Shaping a minibinder for a bacterial NifU-type protein

How do you grip a surface that mixes oily side chains, cysteines and long, charged arginines? Nonpolar patches favor burial, while polar groups need partners to replace the water they lose. That is the problem posed by our bacterial target, the NIF system FeS cluster assembly NifU N-terminal domain-containing protein.

Target sequence: MISLYQERILDYYRNPRNRGTLSSPDFSSGMVNPSCGDAVSIQGTVKGDRVELCLFEGKGCVISQAMASMLTQQVVGKTIADIQNMDAEYMLSLLGMDLGPTRLKCALLPLEALKKGLSELRTESA

Starting binder, 88 residues: DRRLELFFEVLEDLGITEEERARVKRLIERVYERGGTITRRDVRELLDILFNMPIADAYSVIFLVAQNDRQLDYLERAYERYRRERQQ

Backbone model:
């Protein structure tokens, strides 16, 4: 059971989807969590009210990096409103396992960075 | 098998020392050979390996050593307690 989700998480860690940077992003945001030593940045573009592209860069534990890759893949095509409503339950469902409080914060870091970036976009362009 | 090879490839990607990597590989091999049993001695050895390791790398190593959700939770709690006691 646990070994199957380990392989998926390790695959995303070693072969990250959507890792990179953009030269002219519509939103760009970074976050750090000293409790688990993770850092992540999220960049992307928006078309209308939907995320068009979403890329990440970062350093951190296997779970944090895998979550960033999974999240950035999942949000393409979603509305900003839908993304702002994503929560810990959504992120744990992507991961496929439960986490304790400290590790949950590591897993949520990419979502927090994404939400921050999207909220800054709304204030800037409006 | 293929899973063990994957674990060792991930270890090569971590920013840990060659000595730390070698010790972790031997620990993982022992746990694997025992069918996934982790003894109190294994836990003590693991914590000693993790002592000077960056926190993110330590959590990654723990993820590779644990064979199920129960062990993962146990090892992470042991590591967190160990850190608090040694840092205070």
């Amino acid at each position: 059971m646990i070994s199957l989700y380990q392989e998926r998480i390790l695959d995303y860690y070693r072969n990250p989807r959507n890792r990179g940077t953009l030269s002219s992003p519509d939103f760009s945001s970074g976050m750090v969590n000293p409790s688990c030593g993770d850092a992540v940045s999220i960049q992307g573009t928006v078309k209308g009210d939907r995320v068009e592209l979403c890329l990440f860069e970062g350093k951190g534990c296997v779970i944090s990096q895998a979550m960033a890759s999974m999240l950035t893949q999942q949000v393409v095509g979603k509305t900003i409103a839908d993304i702002q409503n994503m929560d810990a339950e959504y992120m744990l469902s992507l991961l496929g396992m439960d986490l304790g409080p400290t590790r949950l914060k590591c897993a949520l870091l990419p979502l927090e960075a994404l939400k921050k970036g999207l909220s800054e976009l709304r204030t800037e362009s409006a | 098998d293929r899973r063990l090879e994957l674990f060792f490839e991930v270890l090569e990607d971590l920013g840990i020392t060659e000595e730390e990597r070698a010790r972790v590989k031997r620990l993982i091999e022992r746990v694997y050979e025992r069918g996934g049993t982790i003894t109190r001695r294994d836990v003590r050895e693991l914590l000693d390996i993790l002592f000077n390791m960056p926190i993110a790398d330590a959590y990654s190593v723990i993820f590779l050593v644990a064979q199920n959700d129960r062990q993962l939770d146990y090892l992470e709690r042991a590591y967190e307690r160990y850190r608090r006691e040694r840092q205070q």

However plausible, the structures and binding effects here are computed, not measured. Each variant is made from the best design so far, the incumbent, and compared with it. Mutations are always in the binder.

1. Is N68->W a gain, a loss or neutral for binding? Neutral, by prediction, so the incumbent stays. This loop asparagine grazes target I2, whereas tryptophan rests against target M1. Binder F7 and L14 also pick up contacts, but the extra packing brings no clear benefit.

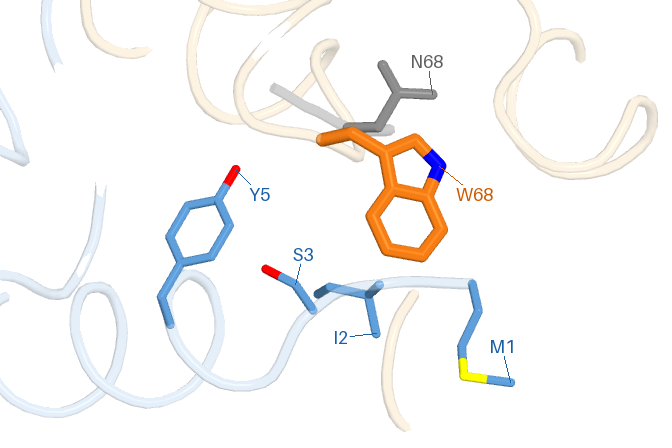
N68->W near target M1, I2, S3 and Y5, with the old side chain gray, the new one orange and target residues blue. Each close-up shows one of several predicted models, with close polar atoms joined by dashes; the description keeps to bonds found in a majority of the models.

2. Are Y59->F, F63->H and N68->Q together harmful or helpful? Very harmful, the prediction says. In the binder's fourth helix, Y59 meets target C36 and R103, while F63 nestles among target Q6, I9, L10, V62 and I63. The variant has no reliable placement. Polar histidine may suit that largely oily pocket poorly, though no single mutation can be blamed.

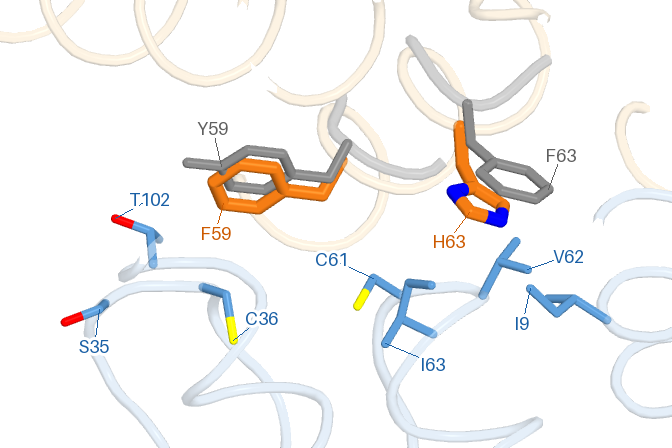
F63->H and Y59->F near target I9, C36, V62 and I63.

3. Does combining I55->W, F63->M and E76->Q weaken or strengthen the association? It greatly weakens it in the model, leaving the bound arrangement uncertain. Plausible costs include extra bulk against target C36, a missing ring in the pocket, and loss of the charge that pairs with target R103.

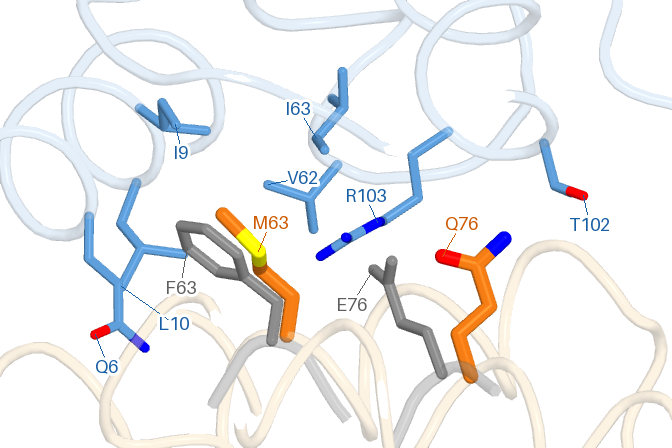
F63->M and E76->Q near target L10, V62, I63 and R103.

4. Is S60->W good or bad news for binding? Bad news: predicted binding falls sharply. The fourth-helix serine hydrogen-bonds to the backbone of target V62. Tryptophan probably cannot fit so close, and the variant finds no convincing way to dock.

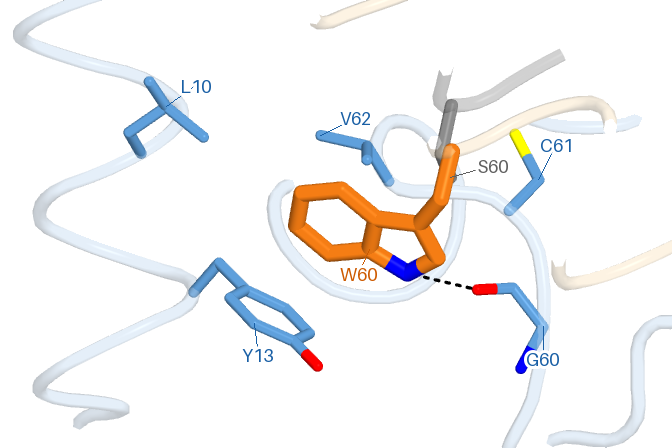
S60->W near target Y13, G60, C61 and V62.

5. What is the expected outcome of Q67->H, E76->L and R83->E? Probably diminished binding. Positions 67 and 83 make little contact before or after. Leucine in the fifth helix gives up the salt bridge to target R103, a likely cost, although binder Y59 also loses its packing there and binder D13 its bridge to target R14.

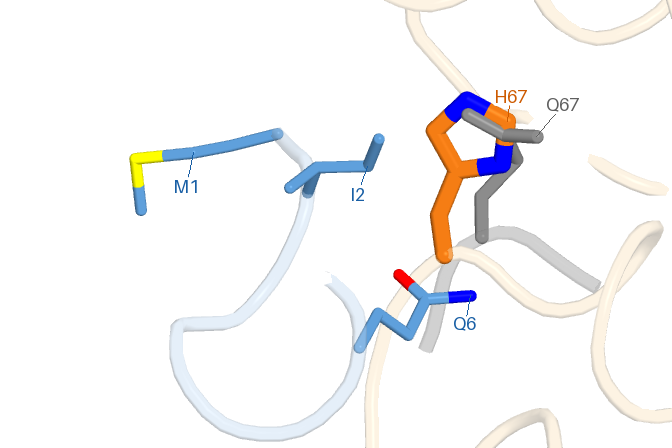
Q67->H near target M1, I2 and Q6.

6. Does F63->L count as a gain, a loss or neutral? A predicted loss. Leucine keeps the backbone hydrogen bond to target Q6 and still meets V62 and I63, but no longer packs against Q6, I9 or L10. Being oily seems insufficient without the ring's reach.

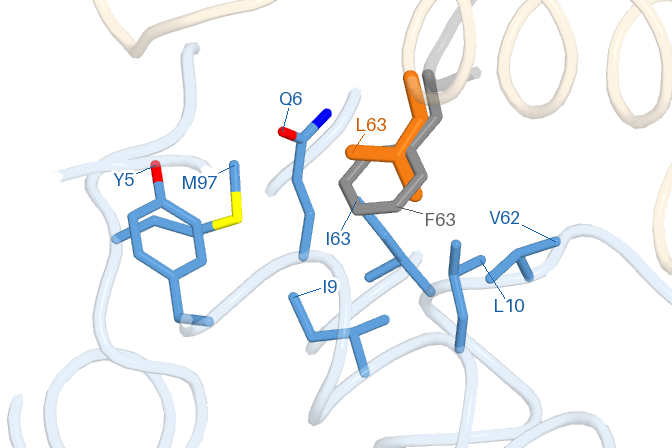
F63->L among target Q6, I9, L10, V62 and I63.

7. Is L14->Y with E76->K harmful or helpful? Very harmful, as modelled, with no trustworthy complex. Binder L14, in a loop, only skims target Y13, while lysine puts a positive charge where glutamate pairs with target R103. Repulsion is a reasonable guess, but the tyrosine may contribute.

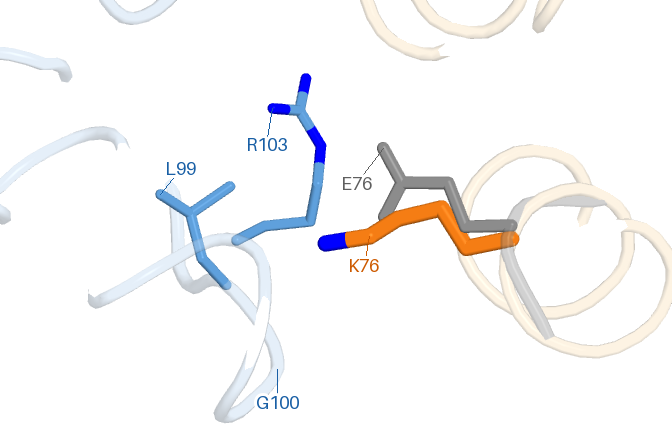
E76->K, laid onto the earlier design's pose, near target L99, G100 and R103.

8. Do Q67->P and D69->I weaken or strengthen the association? They strengthen it in the model, and this variant becomes the incumbent. Aspartate in the fifth helix hydrogen-bonds to target Y5, whereas isoleucine lies against both Y5 and M97, a good nonpolar match. Proline makes little contact but may steady the loop, where the backbone of binder A66 now bonds to target Y5. Binder R3 and Y32 also gain packing on target L4 and I2, respectively.

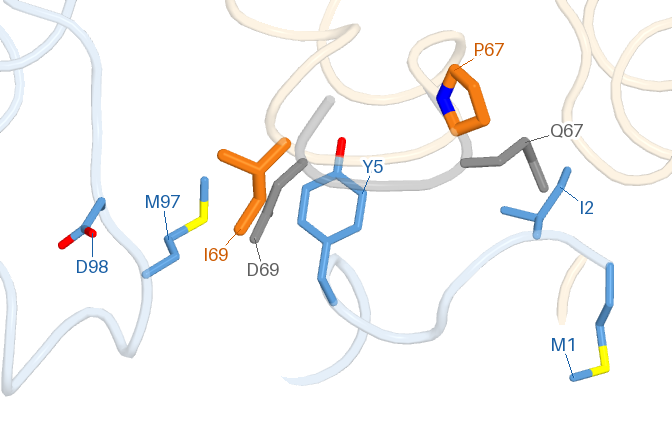
D69->I and Q67->P near target I2, Y5 and M97.

9. Are Y32->N, A56->S and Y59->H good or bad news? Bad news: predicted binding suffers. Serine adds hydrogen bonds to target D38 and the C36 backbone, and histidine adds one to target R103. These may not repay the packing lost between binder position 32, in the second helix, and target I2, or between position 59 and target C36.

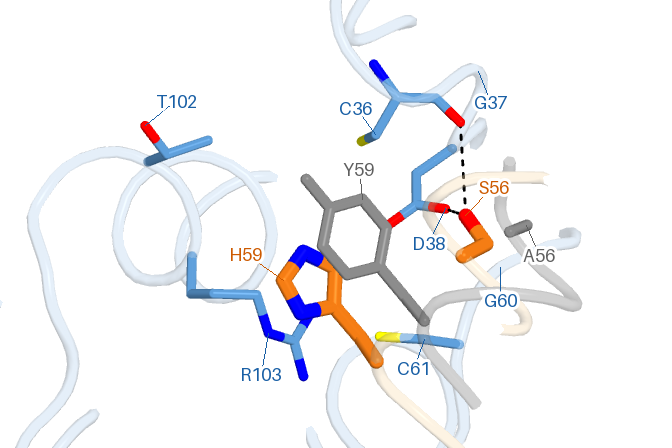
A56->S and Y59->H near target C36, D38, G60 and R103.

10. What should we expect from F63->S? Probably much weaker binding. The backbone hydrogen bond to target Q6 survives, but all the ring's packing disappears. Small, polar serine presumably leaves the pocket empty.

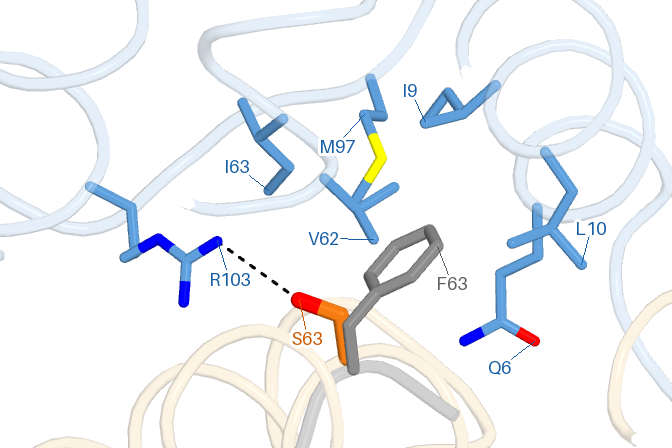
F63->S among target Q6, I9, L10, V62 and I63.

11. Is S60->W with D73->T a gain, a loss or neutral? A large predicted loss, without a dependable docking. Binder D73, in the fifth helix, only brushes target G60's distant counterpart G100. Since S60->W does similar damage alone, crowding near target V62 is the likelier cause.

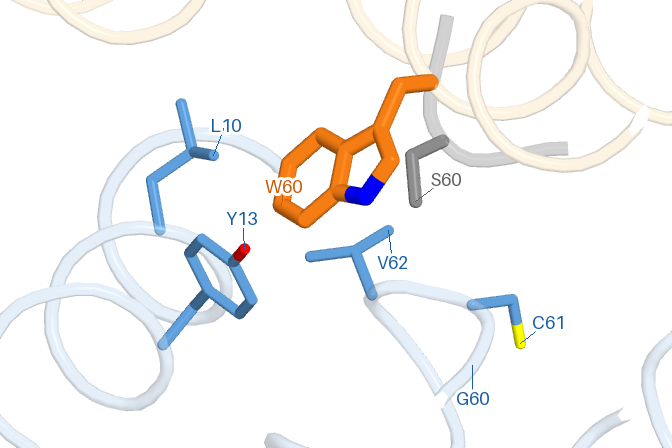
S60->W near target L10, Y13, C61 and V62.

12. Is I69->S harmful or helpful? Harmful, according to the prediction. Serine still reaches target M97 but lets go of Y5, suggesting that a larger nonpolar side chain earns its place here.

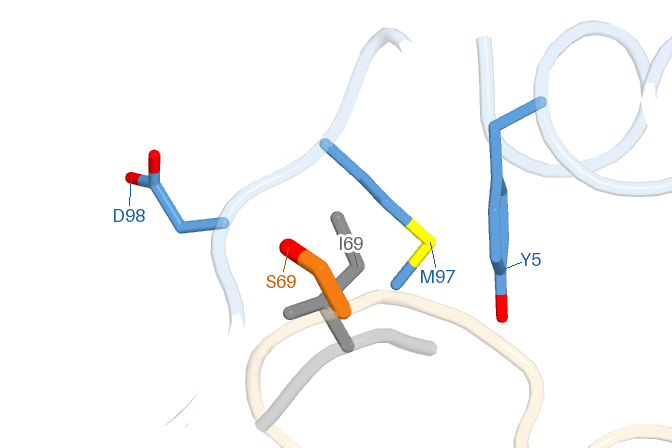
I69->S near target Y5, M97 and D98.

13. Does F63->L with N68->H weaken or strengthen the association? It severely weakens the modelled association, and no clear binding geometry emerges. Leucine already falls short alone, but binder N68 hardly meets target Y5, so the contacts don't explain the larger drop.

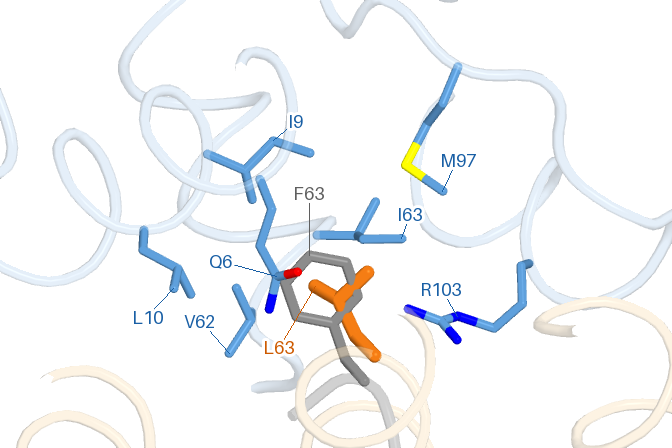
F63->L among target I9, L10, V62 and I63.

14. Are D13->M and A56->S good or bad news? Neither: predicted binding is about the same, and the incumbent stays. Methionine in the first helix turns a glancing contact with target Y13 and R14 into packing, and serine hydrogen-bonds to target C36 and D38. Binder V10 loses touch with target R14, perhaps offsetting these additions.

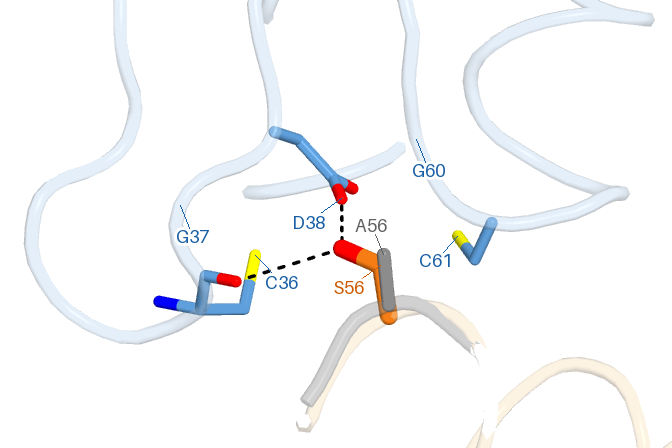
A56->S near target C36, D38, G60 and C61.

15. What is the expected outcome of E76->D? Probably improved binding, making this the incumbent. Aspartate keeps the salt bridge to target R103 with a side chain one carbon shorter. That may draw the surfaces together: binder L72 now meets target R103, and binder Y59 gains a backbone hydrogen bond to it, plus contact with target T102.

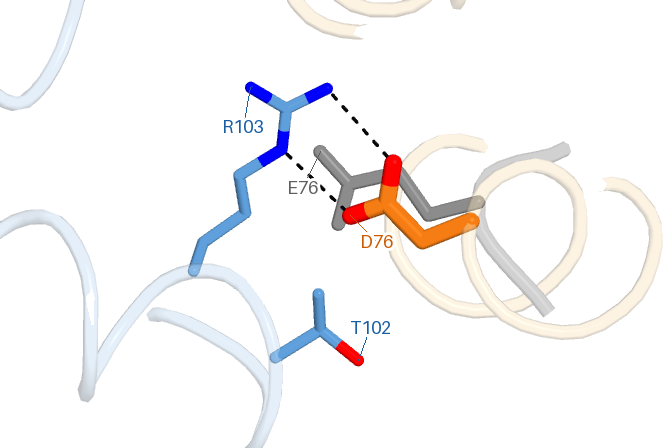
E76->D beside target T102 and R103.

16. Is R3->Q a gain, a loss or neutral? A computed loss. The first-helix arginine hydrogen-bonds to the backbone of target M1 and lies along M1 and L4. Shorter, uncharged glutamine merely grazes this stretch, perhaps for lack of reach.

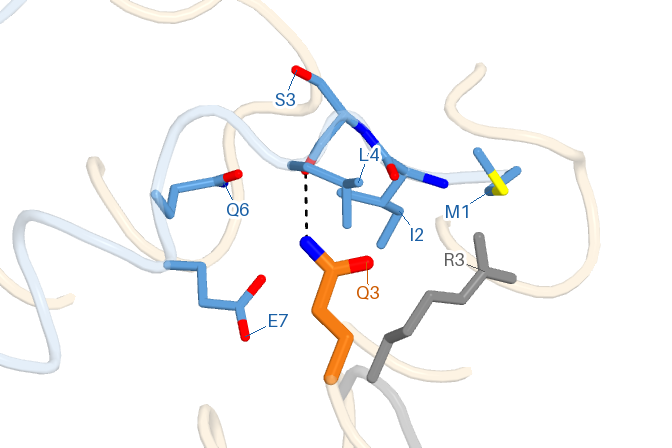
R3->Q near target M1, I2, S3 and L4.

17. Is F7->K with A56->S harmful or helpful? Harmful, in the model. The first-helix phenylalanine covers target L4, Q6 and L10, packing that charged lysine forfeits, and binder F63 and A66 lose their hold on target Y5. Serine keeps alanine's contacts with target G37 and G60, so suspicion falls mainly on lysine.

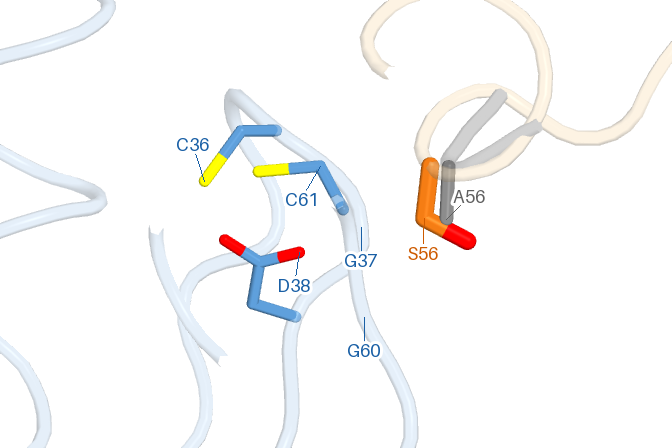
A56->S near target C36, G37 and G60.

18. Do D13->M, I38->V and Y59->H weaken or strengthen the association? They are predicted to strengthen it, and all three are kept. Methionine trades a salt bridge with target R14 for packing against Y13 and R14. Histidine retains tyrosine's contacts with target C36 and R103 but not T102, while binder loop position 38 has no steady contact either way. D13->M and Y59->H each appear earlier in variants that bring no gain, so the credit cannot be assigned.

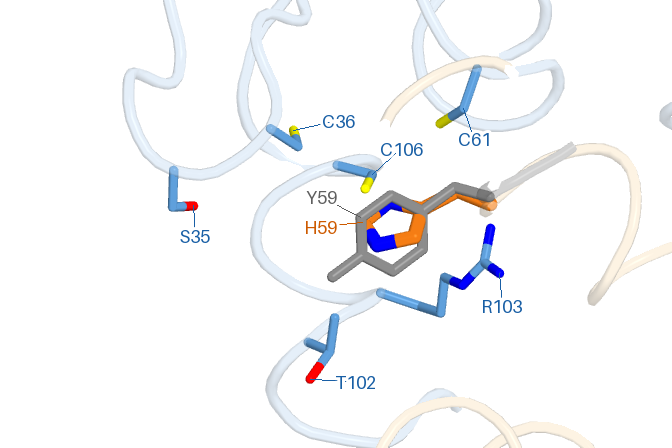
Y59->H near target C36, T102 and R103.

That variant is the best overall, with predicted binding far better than the start. It carries D13->M, I38->V, Y59->H, Q67->P, D69->I and E76->D.

Final sequence: DRRLELFFEVLEMLGITEEERARVKRLIERVYERGGTVTRRDVRELLDILFNMPIADAHSVIFLVAPNIRQLDYLDRAYERYRRERQQ

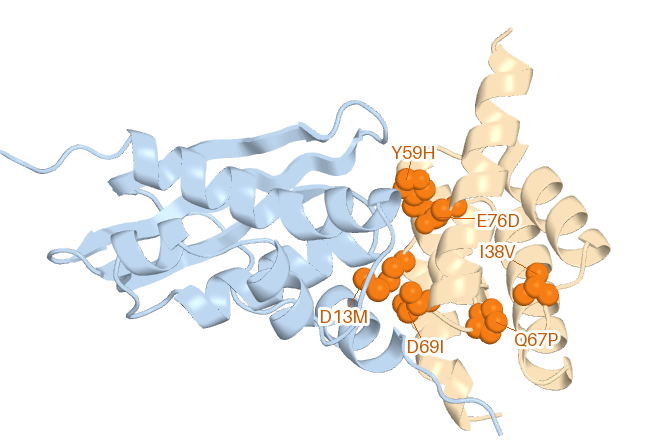
The final complex, with the target pale blue, the binder pale orange and side chains that differ from the start as orange spheres.

So what does this target want? The predictions favor phenylalanine at binder position 63, spanning the pocket around target I9, L10, V62 and I63, with a small serine at 60 bonding to the target backbone. They favor an acid at binder 76 facing target R103, preferably aspartate, and nonpolar isoleucine at 69 against target Y5 and M97, accompanied by proline at 67. Binder R3 and F7 appear worth keeping for the target's N-terminal stretch, while M13 and H59 are supported only in combination.

They argue against bulk at binder 60, smaller or polar replacements at 63 and 69, and probably removing or reversing the charge at 76. Extra contacts alone, as from binder W68 or S56, are no promise of better predicted binding.